# Substitutions in a minibinder against a bacterial CinA family protein

The target was a bacterial CinA family protein.

Target sequence: MENTLGRLLIQKSLTIAVAESCTGGLIGHMITSVPGSSGYFMGGIISYSNQAKCGLLGVLPDTLRQYGAVSSKTAEEMAKGVREKFNTNIGVSVTGIAGPDGGSIEKPVGTVFMGIAADDKLLSLKYLFKGTREQVKQQAAEAAIENIRRYLNGDTFIPGI

Starting minibinder sequence: RRVIRIRRFTRYVERDGRRYRLEIIIIYYEDEDGDEEEHIIVYVYDEDGDEVPIVHEIIIRRR

Folding the sequences together gives this model.
Amino acid sequence: MENTLGRLLIQKSLTIAVAESCTGGLIGHMITSVPGSSGYFMGGIISYSNQAKCGLLGVLPDTLRQYGAVSSKTAEEMAKGVREKFNTNIGVSVTGIAGPDGGSIEKPVGTVFMGIAADDKLLSLKYLFKGTREQVKQQAAEAAIENIRRYLNGDTFIPGI
Amino acid sequence: RRVIRIRRFTRYVERDGRRYRLEIIIIYYEDEDGDEEEHIIVYVYDEDGDEVPIVHEIIIRRR
């Protein structure tokens, strides 16, 4: 999947940056496993705390207060922030609850939001992944990479069944 | 904001030898400024008709 994404980004002459939280750097790890990824992957920020989301990505304190760190609004602001920080064509974000703790009735363990920011478009996606902490992180990273490919191809976004 | 159109369709996919039924709802909104948003919601059901608890919502705003 990450090899196909890289070929597509090169073909379209596009650059990306990522903002990670619950994935802990796994998205960046998977992207950089492709030789030559420095040609389209400009970098990322692991914004694991609210302070980092605000200070590094420009997430609004009111957004975190009103919607929480795991929300569509925060994912959108993270994606916009990382795109602007790295001056890339595309910014991608992931924020969620990998577990085993930290869930609620409204946002159970496995709840993950993703953002994609590009030009005049801003998207967010919501997932509920099943599994262990590590399985949630892996699924989230894979889904983030797949969502970039779908965005670039104009495909519909289908759940990562 | 105001709903301007709703589209619904069903899609079947197969993964790891299991069949799933996807119910896809696309809601088109117009906000107070006349800007359009598109919300895509996907519900997933397994072979027994039980909902797999995955909710996908995509918000596309054009400027």

Every structure and effect described here came from a computed model of the interface, and none was measured.

## 1. H56->N

The first variant replaced H56, in the binder's fourth strand, with the smaller polar asparagine. The starting design had no reliable placement on the target, so the histidine had no known partners.

The substitution left predicted binding about the same. The variant also lacked a settled position, so it said little about this site, and the starting design remained the running best.

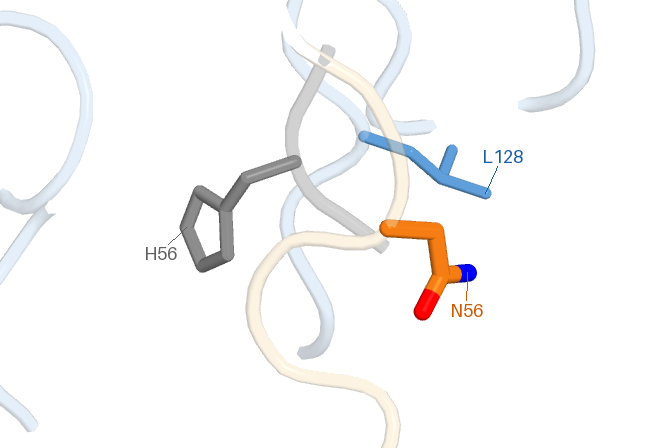
H56->N near target L128, with the old binder laid onto the new pose and the old side chain in gray, the new one in orange and target residues in blue. Each close-up shows one of several predicted models, with close polar atoms joined by dashes; some don't hold up in repeat predictions, and the text doesn't count them.

## 2. V42->I

V42, in the binder's third strand, likewise had no assignable contacts. Isoleucine kept its branched shape and added one carbon.

This variant came out level with the running best in the prediction. Its placement was still uncertain, and the substitution was not kept.

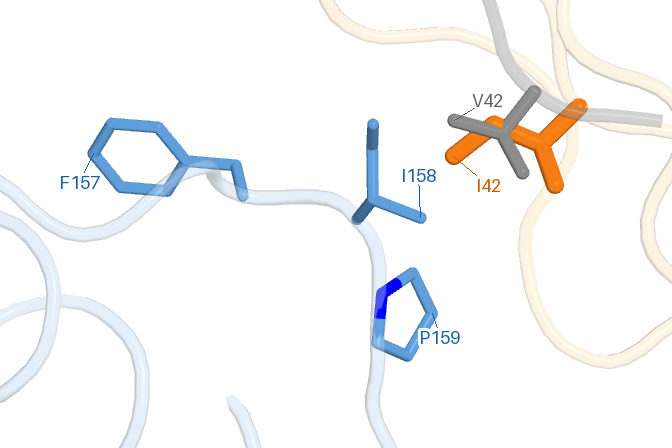
V42->I with target F157, I158 and P159.

## 3. V55->L

In the binder's fourth strand, V55, still without defined partners, became leucine.

The substitution was predicted to strengthen binding, and the variant became the running best. The binder now took a credible position, with L55 against target Y127 and P159. Leucine reaches farther than valine and branches farther from the backbone, which probably let it meet these two rings.

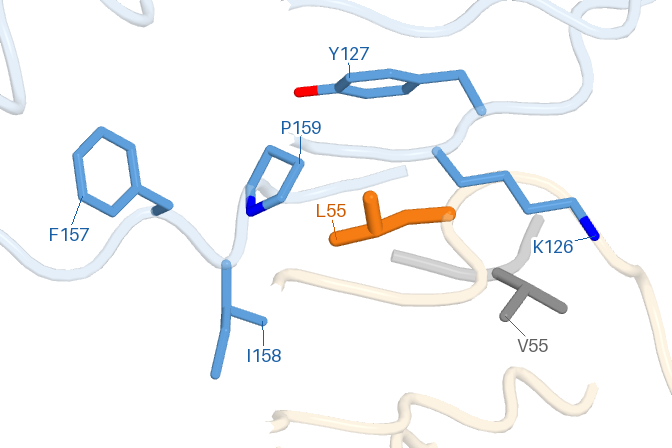
V55->L with target K126, Y127, F157, I158 and P159.

## 4. L55->F

The next variant put phenylalanine in place of binder L55, which rested on target Y127 and P159.

Predicted binding diminished, and the binder no longer docked convincingly. Both side chains are hydrophobic, so shape was the likelier cause: a broad, rigid ring may not have fitted where leucine did. L55 stayed.

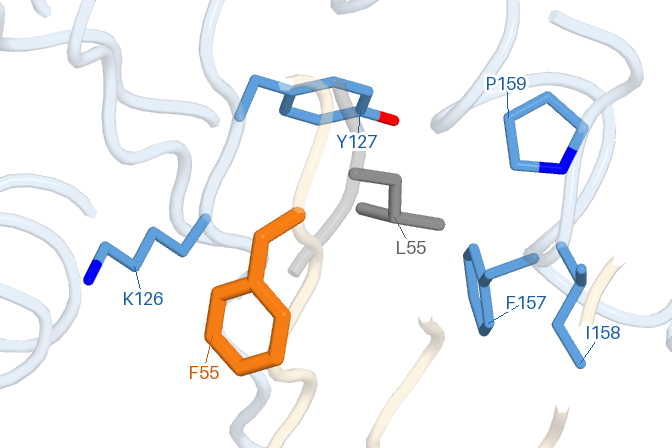
L55->F with target K126, Y127, F157, I158 and P159, the variant laid onto the earlier design's pose.

## 5. L22->M and I58->H

Two binder residues changed together. L22, in the second strand, grazed target I158, P159 and I161, while I58, in the fourth, lay against target L125 and F157.

The pair came out behind in the prediction, with no dependable docking, and was dropped. A polar histidine would plausibly suit L125 and F157 less well than isoleucine, but its effect could not be separated from that of the methionine.

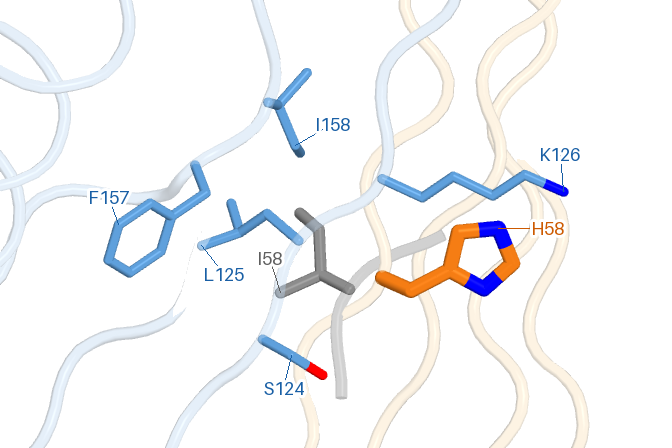
I58->H with target S124, L125, K126, F157 and I158.

## 6. E57->K

Binder E57, in the fourth strand, shared a backbone hydrogen bond with target K126. Lysine reversed its charge.

The reversal was predicted to weaken binding greatly and left the binder's position unresolved. Lysine can form the same backbone bond, so the side chain was implicated, perhaps because a favorable charge near K126 had become a repulsive one. E57 was retained.

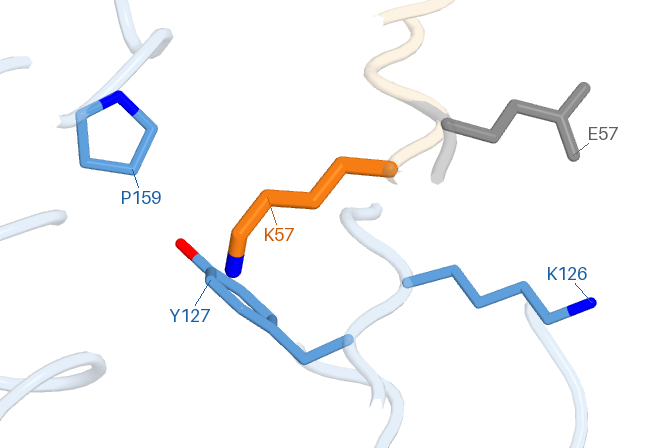
E57->K with target K126, Y127 and P159, the variant laid onto the earlier design's pose.

## 7. I54->G

At the start of the binder's fourth strand, I54 was hydrogen-bonded to target L128, backbone to backbone. Glycine removed its side chain altogether.

A large boost in binding was predicted, and this variant, carrying L55 and G54, became the running best. G54 kept the bond to L128, while binder H56 stopped packing against target K126. These contacts did not explain the gain. Less bulk or a more flexible backbone may have helped the strand settle against the target.

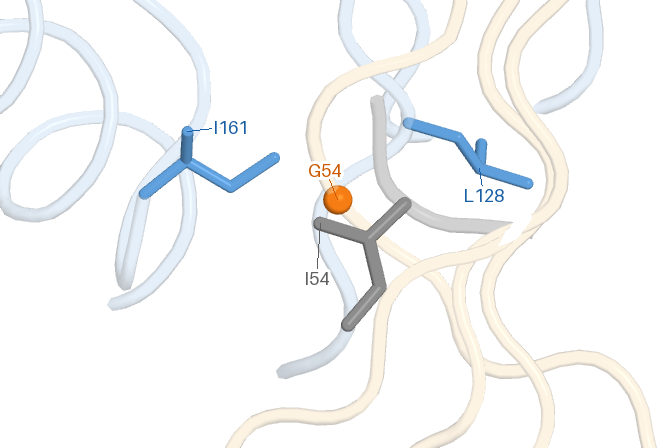
I54->G with target L128 and I161.

## 8. I60->F

Farther along that strand, binder I60 sat against target K121 and L123. It was exchanged for phenylalanine.

The variant fell far behind in the prediction and could not be placed reliably. The ring may have been too bulky for a spot where the two strands lay close, and isoleucine is also particularly well suited to strand geometry. I60 was kept.

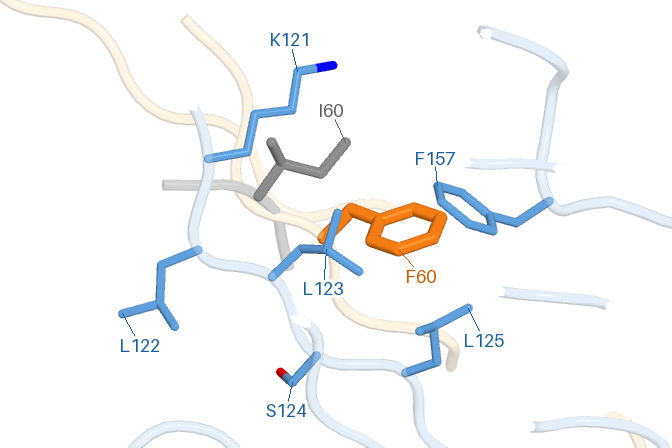
I60->F with target K121, L122, L123, S124, L125 and F157, the variant laid onto the earlier design's pose.

## 9. E57->A

Binder E57, whose backbone bonded to target K126, was cut back to alanine.

Predicted binding weakened sharply, and the docking became uncertain, so the substitution was discarded. Since alanine is uncharged, repulsion alone could not account for both this result and the lysine one. The glutamate itself seemed to contribute, possibly through attraction to K126, although no salt bridge appeared between them.

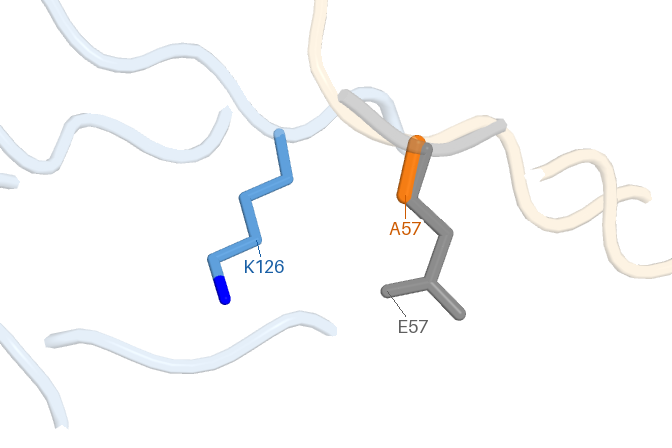
E57->A with target K126.

## 10. P53->W

P53, in the binder loop leading into the fourth strand, lay against target L128 and K130. This variant introduced tryptophan there.

The substitution was predicted to diminish binding and was not adopted. W53 touched K130 but not L128, and binder L22 lost contact with target I161. New packing of binder L55 on target F157 and binder E57 on target K126 did not compensate. Proline's compact, rigid ring may have held the approach to the strand in a better shape.

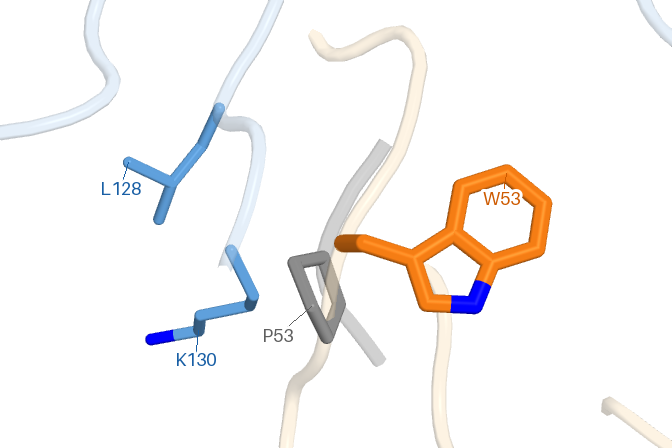
P53->W with target L128 and K130.

## 11. L55->I

In the running best, binder L55 now nestled against target L125, Y127 and I158. It was replaced by its isomer, isoleucine.

The variant came out far behind in the prediction, without a trustworthy placement, and leucine stayed. Size and hydrophobicity had hardly changed, which pointed to branching. Isoleucine, like the original valine, branches next to the backbone and probably could not fill this site as leucine did.

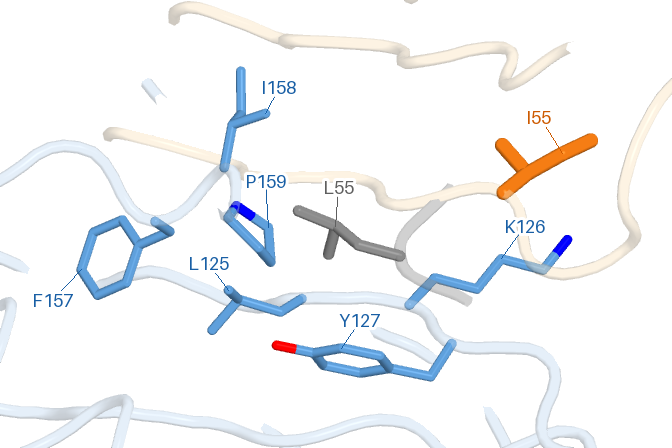
L55->I with target L125, K126, Y127, F157, I158 and P159, the variant laid onto the earlier design's pose.

## 12. L55->W and H56->F

Two neighbors on the binder's fourth strand received large aromatic side chains. L55 had contacted target L125, Y127 and I158, while H56 had a backbone hydrogen bond with target K126 and leaned on L128.

Together they were predicted to weaken binding severely, and neither was kept. The binder shifted, leaving W55 only brushing L128 and F56 against target P159. Backbone bonds from binder G54 to target L128 and from binder R61 to target L122 disappeared, as did the contact of binder P53 with target K130. The added bulk probably disrupted the strand pairing, though neither substitution was tested alone.

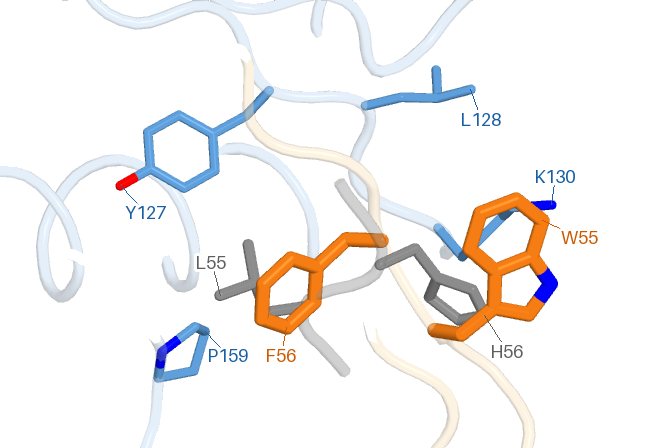
L55->W and H56->F with target Y127, L128, K130 and P159, the old binder laid onto the new pose.

## 13. G54->S and R62->A

This variant altered both ends of the binder's fourth strand. G54 made the backbone bond to target L128, and R62 only skimmed target D120 and K121.

Predicted binding dropped steeply, no clear docking remained, and the pair was set aside. A cost for restoring a side chain at position 54 would agree with the earlier gain from glycine, but the loss of the arginine could also have been responsible.

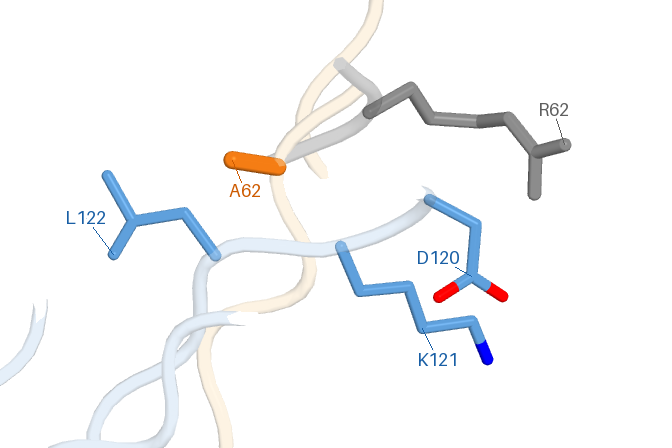
R62->A with target D120, K121 and L122, the variant laid onto the earlier design's pose.

## 14. E57->Q and R62->F

Binder E57, paired through its backbone with target K126, became glutamine. Binder R62, in slight contact with target D120 and K121, became phenylalanine.

The prediction put this variant far behind, again with an uncertain position, and the running best stood. Glutamine keeps glutamate's size without its charge, so the result fitted a need for negative charge at position 57. The accompanying change at 62 prevented a firm conclusion.

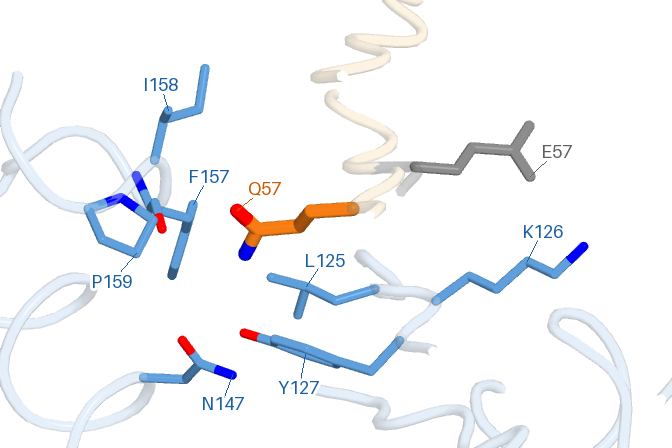
E57->Q with target L125, K126, Y127, N147, F157, I158 and P159, the variant laid onto the earlier design's pose.

## 15. I40->V

I40, in the binder's third strand, made marginal contact with target I158. Valine shortened it by one carbon.

Binding was predicted to diminish, so isoleucine remained. V40 still just reached I158, and the contacts offered no clear explanation. The extra carbon may have supported packing within the binder.

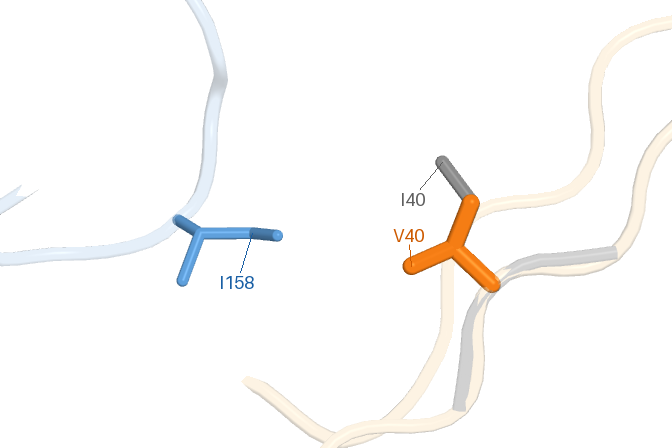
I40->V with target I158.

## 16. P53->E

The binder's loop residue P53, resting on target L128 and K130, was changed to glutamate.

The variant came out behind in the prediction and was not carried forward. E53 kept both contacts but formed no salt bridge with K130, and binder R63 came close to the like-charged target K80. That repulsion may have contributed, but the similar result with tryptophan suggested that proline's backbone constraint mattered.

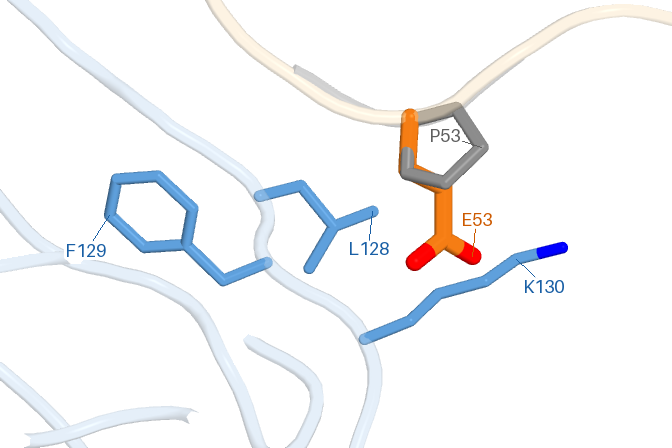
P53->E with target L128, F129 and K130.

## 17. V42->I and H56->Q

Binder V42, in the third strand, lay against target I158. Binder H56, in the fourth, touched target L128 and was bonded to the backbone of K126. They became isoleucine and glutamine, respectively.

The combination was predicted to boost binding and became the running best. I42 stayed on I158, while Q56 kept the backbone bond but no longer packed on L128. Binder L55 gained contact with target F157 and binder E57 with the K126 side of the strand, whereas binder I24 lost I158.

The same two gains had accompanied P53->W, so they could not by themselves explain the improvement. Neither substitution could be credited alone, since V42->I had been tested singly only before the binder had a defined position.

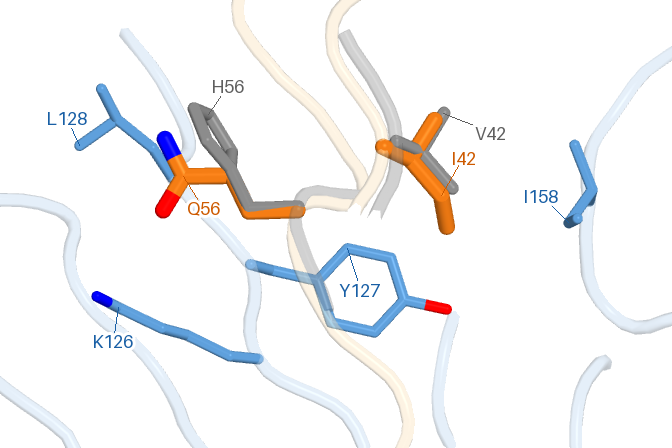
H56->Q and V42->I with target K126, Y127, L128 and I158.

## The best design and what the target favored

The last variant was the best overall and came out far ahead of the start in the prediction, with a confidently modelled interface. It carried V42->I, I54->G, V55->L and H56->Q.

Final sequence: RRVIRIRRFTRYVERDGRRYRLEIIIIYYEDEDGDEEEHIIIYVYDEDGDEVPGLQEIIIRRR

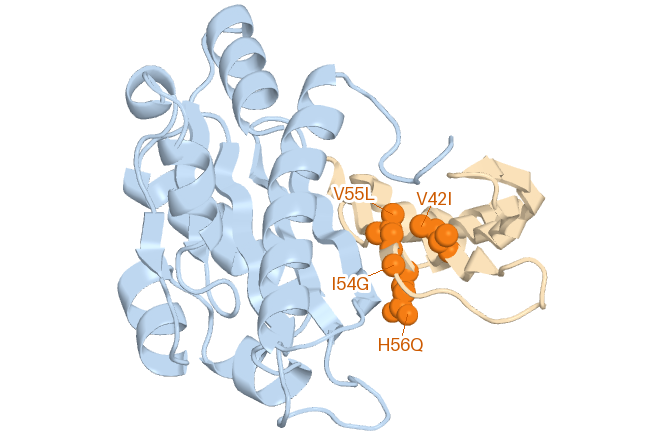
The whole final complex, with the target in pale blue, the binder in pale orange and the side chains that differ from the start as orange spheres.

The predictions favored a binder strand paired with the target strand running from K121 to L128. Backbone hydrogen bonds joined binder G54 to target L128, Q56 and E57 to K126, I59 to S124, and R61 to L122. Binder R61 also formed a salt bridge with E76 on a target helix.

Beside this pairing, they favored aliphatic side chains against the target's hydrophobic surface. Binder L55 met target L125, Y127, F157 and I158, and binder I58 met L125 and F157. Binder R11, V13, R15, L22 and I42 covered the target's terminal loop from I158 to I161.

The clearest predicted preferences in the binder were proline at 53, glycine at 54, leucine at 55 and glutamate at 57, with isoleucine at 40 and 60. Isoleucine at 42 and glutamine at 56 were supported only as a pair. The predictions argued against aromatic bulk at 53, 55 or 60, branching next to the backbone at 55, and removing or reversing the negative charge at 57.